The target is restriction endonuclease subunit R from the Bacteroidota/Chlorobiota group.

Target sequence: MKIVNETTQIFDEVRKKYLKLTPEEWVRQNFIQYLNKEKKYPMGLMGVEKMVKYNNLKTRADIVLYNTDGKANIIVECKSPDVKITQDTFNQIAKYNSQLKVKYLVVTNGMKHYCCKMDYKTDEIFFLEEIPNY

Starting binder sequence: MFEINYKDFKKMMLLEAYEKTNDEKYVKELKKMDVENEEDAEKFQDKYKEIIKKFLEEYEKKQ

Predicted starting complex, target first:
């Protein structure tokens, strides 16, 4: 980290730039490192603050993990650590994001995380205990 | 952040994963990171939460 104009900054390895350090940015950047180092997702297949769309629907994802064919496979939503994540709030987010037809959804606040797999053949959402490895 | 690095973030993620799964692989990982027992885990979690709280308070004051 470094100080610029009395503002602490954090490095984004995906976008190769320094950003203003906010609580949410701290979560996002550490989660990127976690996904790469522990779950083995390649940095080159990550997008940060990217639009993800399906048909006429679109949303802006904090982190997107792409398949090698360029399709969005996992969307990650990053919250500030003071934002509580409950099963109910996760269910609401999952239902909304299922419309984008991505395979997995992750939500984290740097204290907890929730993960689900969306099965579009059965219209079921399966809550996972772990984020899948790459 | 400034006092919590990625290793601390990882440790917190592993503790949450163990809490959710009861999978002993996370205990093995945590022991490698000097979290040997439940007392170590509680001390770390308290420290992590306190530093996060201070970070949030300092950030809000600057807004």
């Amino acid at each position: 980290m470094k100080i610029v104009n009395e503002t602490t900054q954090i490095f984004d390895e995906v976008r190769k730039k320094y950003l203003k350090l906010t609580p949410e940015e701290w979560v996002r950047q550490n989660f990127i490192q976690y996904l790469n180092k522990e779950k083995k997702y390649p940095m080159g297949l990550m997008g940060v603050e990217k639009m993800v769309k399906y048909n006429n629907l679109k949303t802006r994802a904090d982190i997107v993990l792409y398949n090698t064919d360029g399709k969005a496979n996992i969307i990650v939503e990053c919250k500030s650590p003071d934002v509580k994540i409950t099963q109910d709030t996760f269910n609401q987010i999952a239902k909304y994001n299922s419309q984008l037809k991505v395979k997995y959804l992750v939500v984290t606040n740097g204290m907890k995380h929730y993960c689900c797999k969306m099965d579009y053949k059965t219209d079921e959402i399966f809550f996972l205990e772990e984020i899948p490895n790459y | 952040m400034f006092e919590i690095n990625y290793k601390d973030f990882k440790k917190m993620m592993l503790l949450e994963a163990y809490e959710k799964t009861n999978d002993e692989k996370y205990v093995k990982e945590l022991k490698k990171m000097d979290v040997e027992n439940e007392e170590d885990a509680e001390k770390f979690q308290d420290k992590y939460k306190e530093i996060i709280k201070k970070f949030l308070e300092e950030y809000e004051k600057k807004q």

All structures and outcomes described here are computed predictions, plausible but not verified by measurement.

## Mutant 1: positions 2, 48 and 49

What do Phe2Asn, Tyr48Leu and Lys49Arg do to the starting binder, the first parent sequence? Its Phe2 touches target Met1 and its Lys49 target Met111, while its Tyr48 lies against target Trp26 and Met111 and hydrogen-bonds to the Gly110 backbone.

The mutant is a far poorer predicted binder and is dropped. It cannot be placed reliably on the target. Leucine lacks both the ring and the hydroxyl of Tyr48, a plausible cost, but the three mutations cannot be separated.

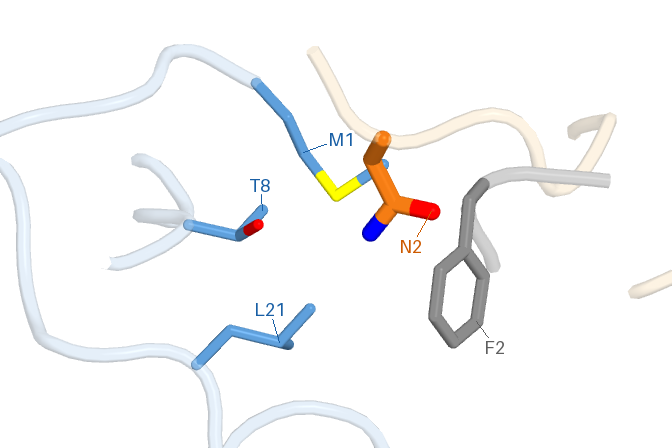
Phe2Asn is overlaid on the parent's pose, with the old side chain gray, the new one orange and target Met1, Thr8 and Leu21 blue. In every panel, a dashed line is a polar contact in that particular model; the text follows the consensus of the predictions, so the two can differ.

## Mutant 2: positions 2, 6 and 20

How does the binder respond to Phe2Glu, Tyr6Gln and Lys20Ile? Phe2 touches target Met1, Tyr6 rests on target Gln33, Tyr34 and Lys37 and hydrogen-bonds to Glu38, and Lys20 bonds to the target's His113 backbone.

It is predicted to bind much more weakly, so the parent sequence stays. Glu2 has no stable partner, Gln6 keeps only target Gln33, and Ile20 just grazes target His113, which also loses its hydrogen bonds to binder Glu16. The first helix probably loosens at both ends.

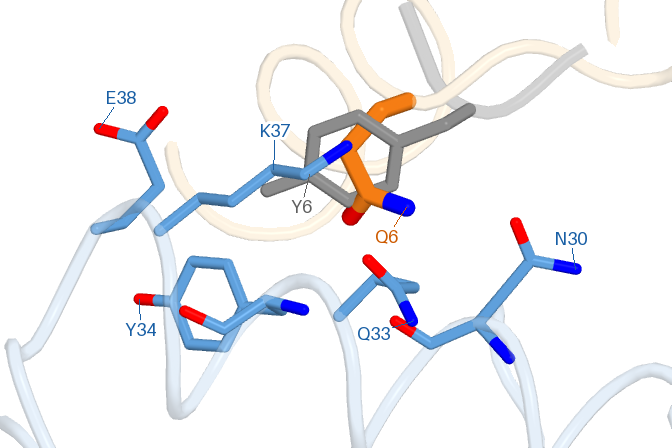
Tyr6Gln is shown with target Asn30, Gln33, Tyr34, Lys37 and Glu38.

## Mutant 3: positions 5, 20 and 26

What follows from Asn5Tyr, Lys20Tyr and Tyr26Phe? Binder Asn5 only brushes target Asn30, Lys20 bonds to the target's His113 backbone, and Tyr26 leans on and hydrogen-bonds to target Glu130.

The result is a much poorer predicted binder, with no dependable position on the target, and it is discarded. Removing the hydroxyl at 26 and the amine at 20 may cost polar contacts, though neither change is tested alone.

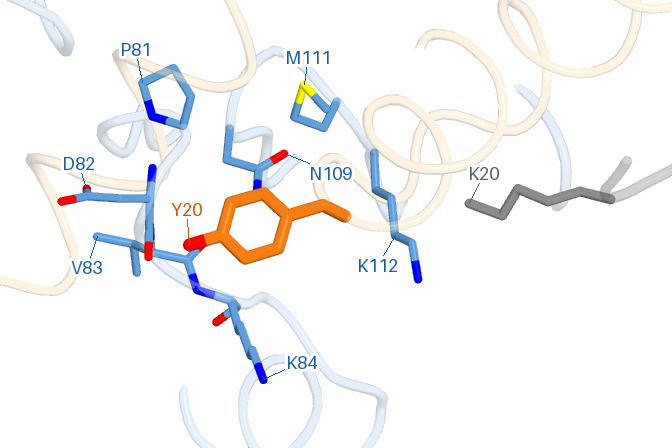
Lys20Tyr is overlaid on the parent's pose, with target Pro81, Asp82, Val83, Lys84, Asn109, Met111 and Lys112.

## Mutant 4: positions 6, 9 and 59

What happens with Tyr6Glu, Phe9Arg and Tyr59Phe? Binder Tyr6 lies along the target helix bearing Tyr34 and Glu38, Phe9 sits among target Trp26, Asn30, Phe31 and Gly110, and Tyr59 covers target Thr22 and Pro23.

This mutant is predicted to bind far more weakly and is not kept. Its placement is too uncertain to read contacts from. Charged side chains are probably poor substitutes for packed rings, particularly in the aromatic surroundings of Phe9.

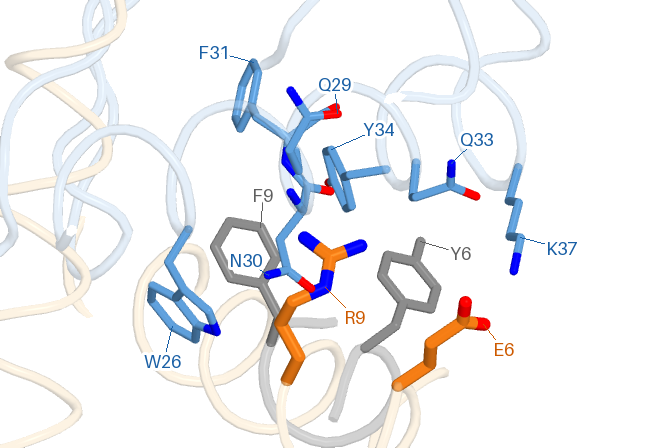
Phe9Arg and Tyr6Glu are overlaid on the parent's pose, with target Trp26, Gln29, Asn30, Phe31, Gln33, Tyr34 and Lys37.

## Mutant 5: position 16

What does Glu16Tyr do alone? Binder Glu16 lies against target Lys112 and His113, hydrogen-bonding to the histidine's backbone and side chain.

It makes a far poorer predicted binder, and the parent sequence stands. No convincing complex emerges. Tyrosine may be too bulky here, and it also removes a negative charge beside target Lys112.

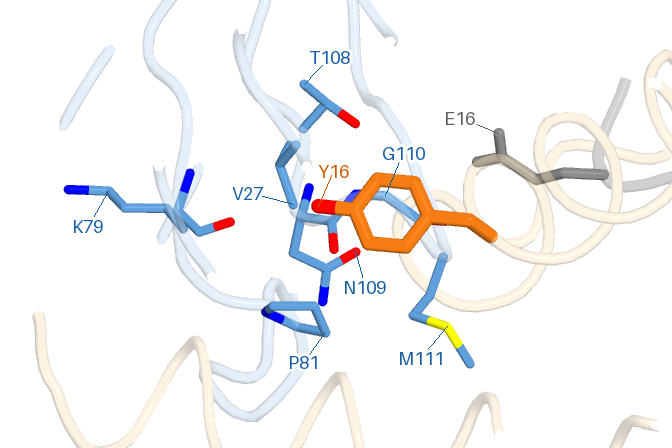
Glu16Tyr is overlaid on the parent's pose, with target Val27, Lys79, Pro81, Thr108, Asn109, Gly110 and Met111.

## Mutant 6: positions 5, 6 and 59

How do Asn5Arg, Tyr6Trp and Tyr59Phe fare? Binder Asn5 skims target Asn30, Tyr6 touches target Gln33, Tyr34 and Lys37 and bonds to Glu38, and Tyr59 covers target Thr22 and Pro23.

The mutant is predicted to bind more weakly and is set aside. Trp6 and Phe59 preserve the packing, and Arg5 finds no lasting partner. The hydrogen bond from position 6 to target Glu38 is gone, which may contribute to the decline.

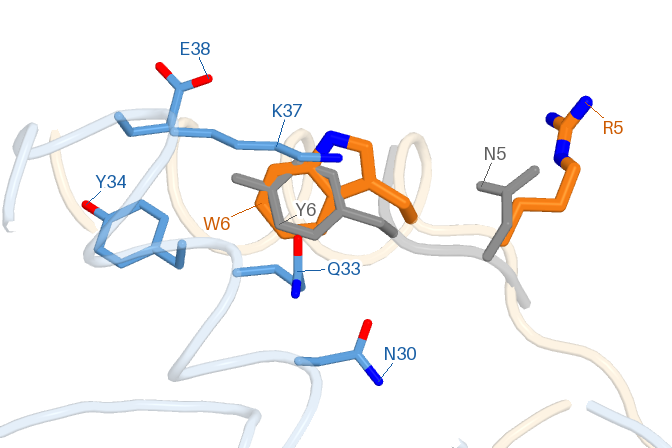
Tyr6Trp and Asn5Arg are shown with target Asn30, Gln33, Tyr34, Lys37 and Glu38.

## Mutant 7: position 55

What is the effect of Phe55Ile? Phe55, in the binder's third helix, nestles against target Leu21, Thr22, Pro23 and Trp26.

A much poorer predicted binder results, so phenylalanine stays. Ile55 reaches only target Pro23 and Trp26, and the binder shifts, pulling its Tyr6 from target Glu38 and its Met13 from target Gly110 and Met111. A short, branched side chain apparently cannot span this patch as a ring does.

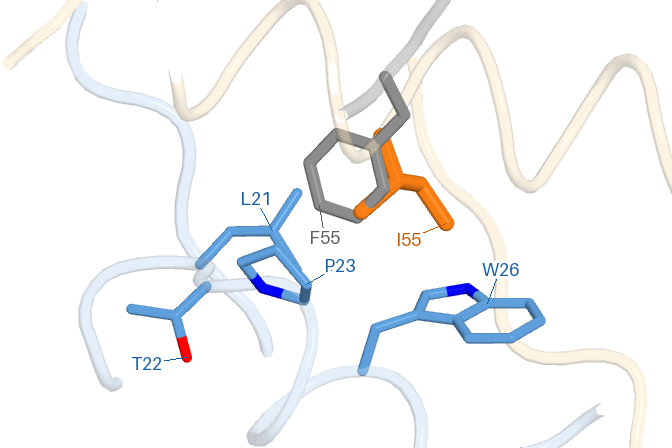
Phe55Ile is shown with target Leu21, Thr22, Pro23 and Trp26.

## Mutant 8: positions 2, 60 and 62

What comes of Phe2Tyr, Glu60Tyr and Lys62Asn? Binder Phe2 touches target Met1, Glu60 sits near the similarly charged target Asp82, and Lys62 has no stable target contact.

This mutant is predicted to bind more tightly and becomes the parent sequence, with all three mutations carried forward. Tyr60 hydrogen-bonds to target Asp82, while Tyr2 and Asn62 make no lasting contact. Trading repulsion for a hydrogen bond is a likely explanation, but no mutant isolates it.

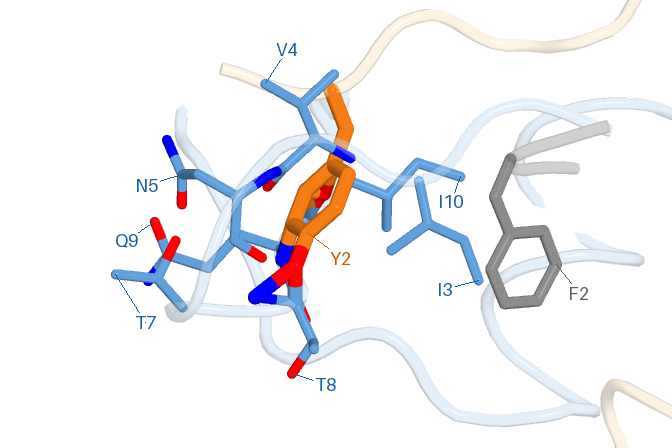
Phe2Tyr is shown with the old binder overlaid on the new pose, beside target Ile3, Val4, Asn5, Thr7, Thr8, Gln9 and Ile10.

## Mutant 9: position 55

How does Phe55Tyr compare? In the current parent sequence, Phe55 contacts target Leu21, Pro23 and Trp26.

Predicted binding is essentially unchanged, and the mutation is not adopted. Tyr55 keeps target Leu21 and Pro23, gives up Trp26 and hydrogen-bonds to the Thr22 backbone. Gain and loss may cancel, suggesting that either ring suits this site.

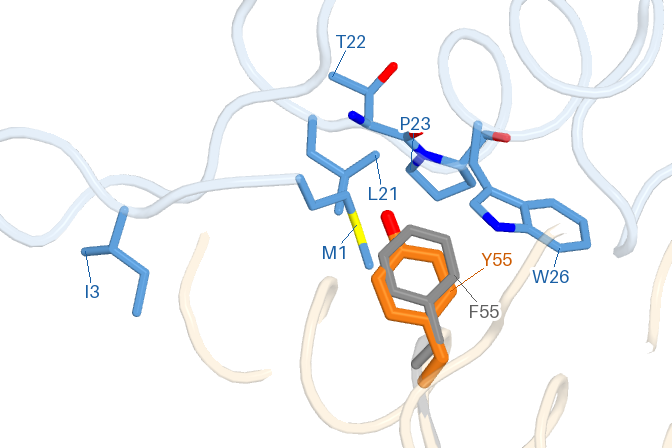
Phe55Tyr is shown with target Met1, Ile3, Leu21, Thr22, Pro23 and Trp26.

## Mutant 10: position 26

What does Tyr26Arg change? Tyr26, in the binder's second helix, hydrogen-bonds to target Glu130.

The mutant is a far poorer predicted binder and is dropped. Although arginine could pair with glutamate, Arg26 holds no target residue. The binder moves, its Lys25 loses a salt bridge to target Glu130, and its Glu16 loses packing and a hydrogen bond at target His113. The rigid ring probably positions a hydrogen-bond donor in a way flexible arginine does not.

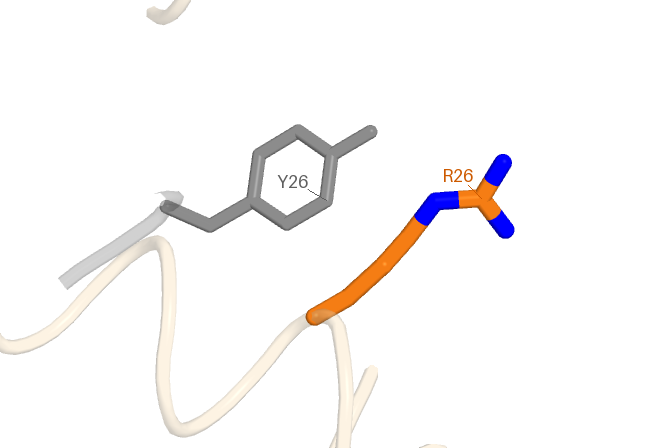
Tyr26Arg is shown with the old binder overlaid on the new pose and no target residue near enough to draw.

## Mutant 11: position 2

What happens with Tyr2Leu? Tyr2 lies in the binder's opening loop and has no consistent target contact.

The mutant is predicted to bind about as tightly as the parent sequence, which is retained. Leu2 likewise finds no partner, so this position seems to contribute little to the interface.

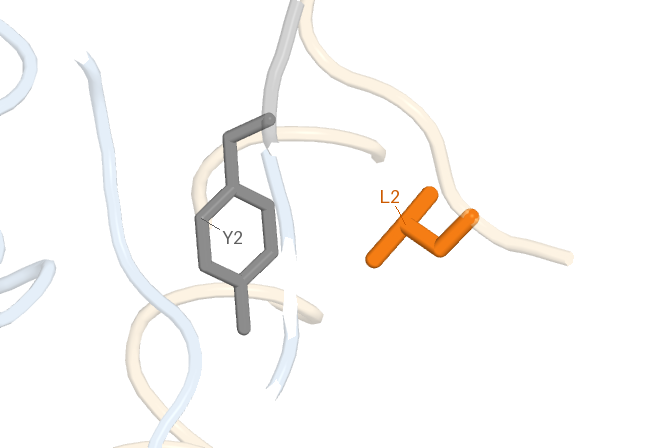
Tyr2Leu is shown with the old binder overlaid on the new pose and no target residue within drawing range.

## Mutant 12: positions 6, 16 and 26

How do Tyr6Phe, Glu16Ala and Tyr26Met affect the binder? The original side chains hydrogen-bond to target Glu38, His113 and Glu130, respectively.

It is predicted to bind far more weakly, and none is kept. The binder repositions, carrying Phe6 over to target Gly110, Met111 and His113 and leaving Ala16 and Met26 without partners. Binder Lys10 also loses its salt bridge to target Glu38. Together, the removed polar groups probably help set the binder's orientation.

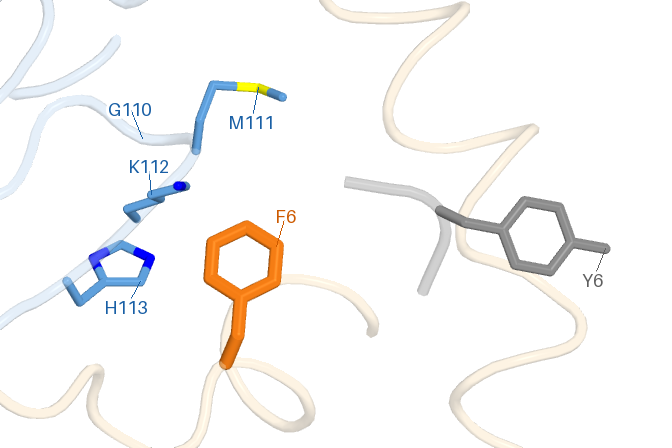
Tyr6Phe is shown with the old binder overlaid on the new pose, beside target Gly110, Met111, Lys112 and His113.

## Mutant 13: positions 13, 20 and 56

What do Met13Glu, Lys20Arg and Leu56Ile bring? Binder Met13 rests on target Tyr34, Gly110 and Met111, Lys20 bonds to the target's His113 backbone, and Leu56 touches target Pro23 and Asp82.

They give a poorer predicted binder, so the parent sequence remains. Glu13 hydrogen-bonds to target Tyr34 and the Ile131 backbone and forms a salt bridge with Lys39, but comes near negative Glu130. Arg20 moves to target Glu129, and Ile56 adds target Pro81. Binder Tyr6 and Lys10 lose their polar links to target Glu38. The new bonds may not repay these losses and the missing methionine packing.

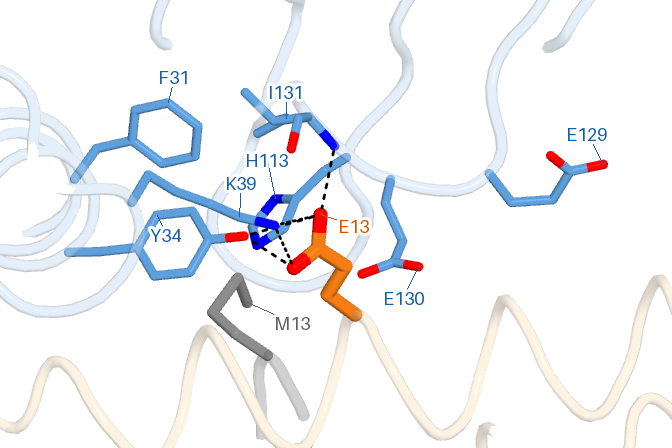
Met13Glu is shown with target Phe31, Tyr34, Lys39, His113, Glu129, Glu130 and Ile131.

## Mutant 14: position 26

How does Tyr26His fare? The binder's tyrosine hydrogen-bonds to target Glu130.

The mutant is predicted to bind more weakly and is left behind. His26 still bonds to Glu130, which may be why it costs less than arginine. The contacts do not explain why it falls short of tyrosine.

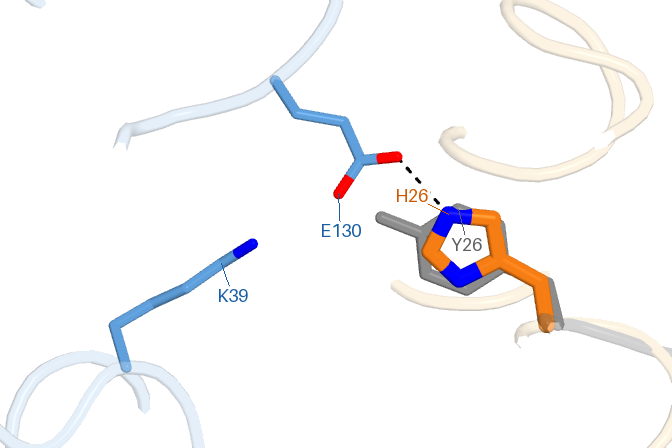
Tyr26His is shown with target Lys39 and Glu130.

## Mutant 15: position 52

What follows from Ile52Lys? Ile52, in the binder's third helix, sits against target Trp26 and Pro81.

This is a much poorer predicted binder, and isoleucine stays. Lys52 touches the same residues plus target Met111, but binder Phe9 leaves target Trp26, Met13 leaves target Gly110, and Tyr6 loses its bond to target Glu38. Burying a charge in this nonpolar patch is probably costly and unsettles the first helix.

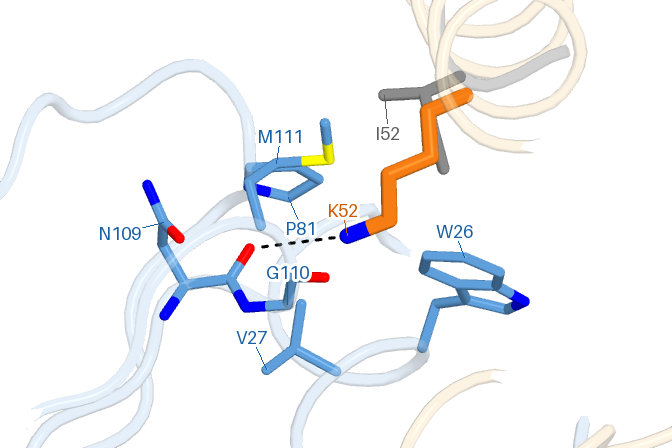
Ile52Lys is shown with target Trp26, Val27, Pro81, Asn109, Gly110 and Met111.

## Mutant 16: position 17

What is the effect of Ala17Asp? Ala17, in the binder's first helix, makes no lasting contact with the target.

The mutant is a better predicted binder and becomes the parent sequence. Asp17 hydrogen-bonds to target Tyr34 and His113 and forms a salt bridge with Lys39. Binder Glu16 gives up its hydrogen bonds to target His113, while binder Met13 gains contact with target Phe31 and His113. Aspartate likely helps by reaching polar partners that Glu13 also found, without sacrificing the methionine.

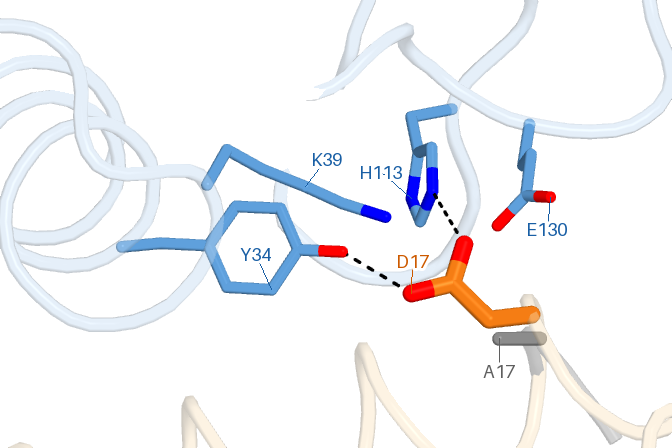
Ala17Asp is shown with target Tyr34, Lys39, His113 and Glu130.

## Mutant 17: positions 10, 13 and 16

What comes of Lys10Tyr, Met13Arg and Glu16Gln? Binder Lys10 forms a salt bridge with target Glu38, Met13 fits among target Phe31, Tyr34, Gly110, Met111 and His113, and Glu16 touches target Lys112 and His113.

The mutant is predicted to bind much more weakly and is discarded. Tyr10 touches target Tyr34 and Glu38 without a salt bridge, and Gln16 bonds to the target's His113 backbone. Arg13 bonds to target Tyr34 but approaches positive Lys39, and binder Asp17 loses its links to both. Disrupted charge pairing and reduced nonpolar packing probably both contribute.

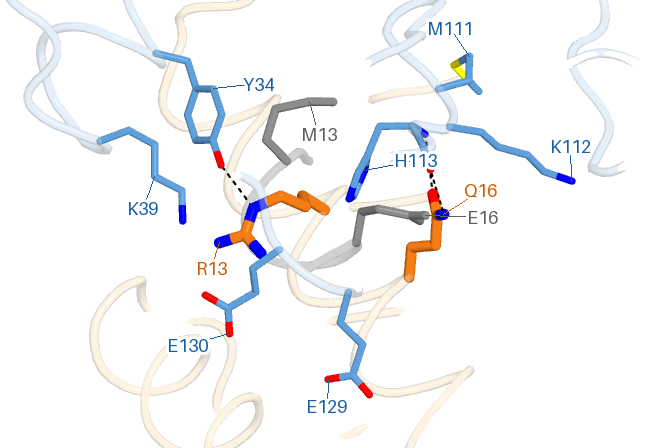
Met13Arg and Glu16Gln are shown with target Tyr34, Lys39, Met111, Lys112, His113, Glu129 and Glu130.

## Mutant 18: positions 9, 10 and 55

How does the binder respond to Phe9Tyr, Lys10Tyr and Phe55Tyr? Phe9 sits among target Trp26, Asn30, Phe31 and Gly110, Lys10 pairs with target Glu38, and Phe55 covers target Leu21, Pro23 and Trp26.

It becomes a far poorer predicted binder, so the parent sequence holds. Tyr9 gains a hydrogen bond to target Thr108, but neither it nor Tyr55 touches target Trp26. Tyr10 cannot form the salt bridge, and binder Met13 slips off target Phe31 and Gly110. Since Phe55Tyr alone is neutral, the changes at 9 and 10 are the likelier causes.

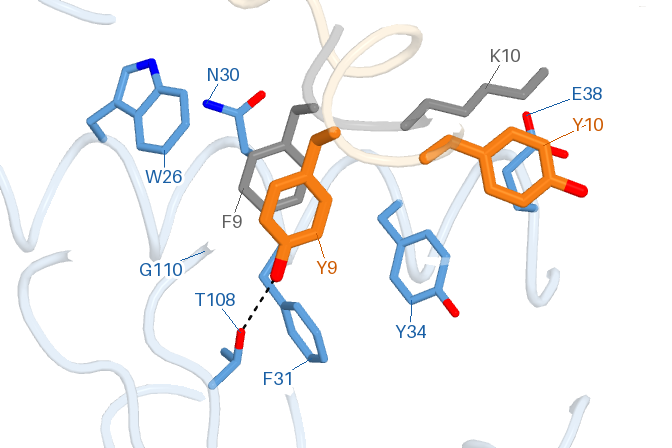
Phe9Tyr and Lys10Tyr are shown with target Trp26, Asn30, Phe31, Tyr34, Glu38, Thr108 and Gly110.

## What this target wants from a binder

The best design is mutant 16, which carries Phe2Tyr, Ala17Asp, Glu60Tyr and Lys62Asn. It is a far better predicted binder than the start, with a confidently modelled interface.

Final binder sequence: MYEINYKDFKKMMLLEDYEKTNDEKYVKELKKMDVENEEDAEKFQDKYKEIIKKFLEEYYKNQ

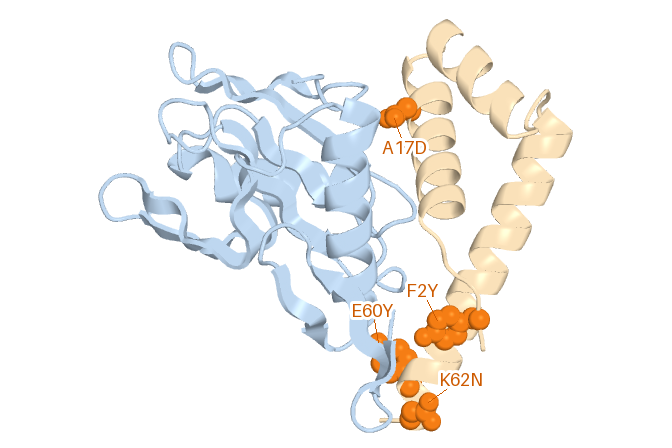
The final complex has the target in pale blue and the binder in pale orange, with side chains that differ from the start as orange spheres.

The predictions favor a nonpolar center, with binder Phe9, Met13, Tyr48 and Ile52 covering target Trp26, Phe31, Pro81, Gly110 and Met111. Beside it, they favor phenylalanine or tyrosine at binder position 55, over target Leu21 and Pro23.

Around this center they favor well-placed polar groups: Tyr6 and Lys10 facing target Glu38, Glu16 and Lys20 at target His113, and Lys25 and Tyr26 facing target Glu130. Aspartate at 17 suits target Tyr34, Lys39 and His113, and a neutral hydrogen-bond donor at 60 appears to suit target Asp82. Single mutations support the preferences at 16, 17, 26, 52 and 55, while the others rest on combined mutations or modelled contacts. Position 2 appears tolerant.

The predictions disfavor charges in the nonpolar center, a short branched residue at 55, a bulky ring at 16 and replacement of the hydrogen-bonding tyrosines. They favor a new polar contact mainly when the central packing survives it.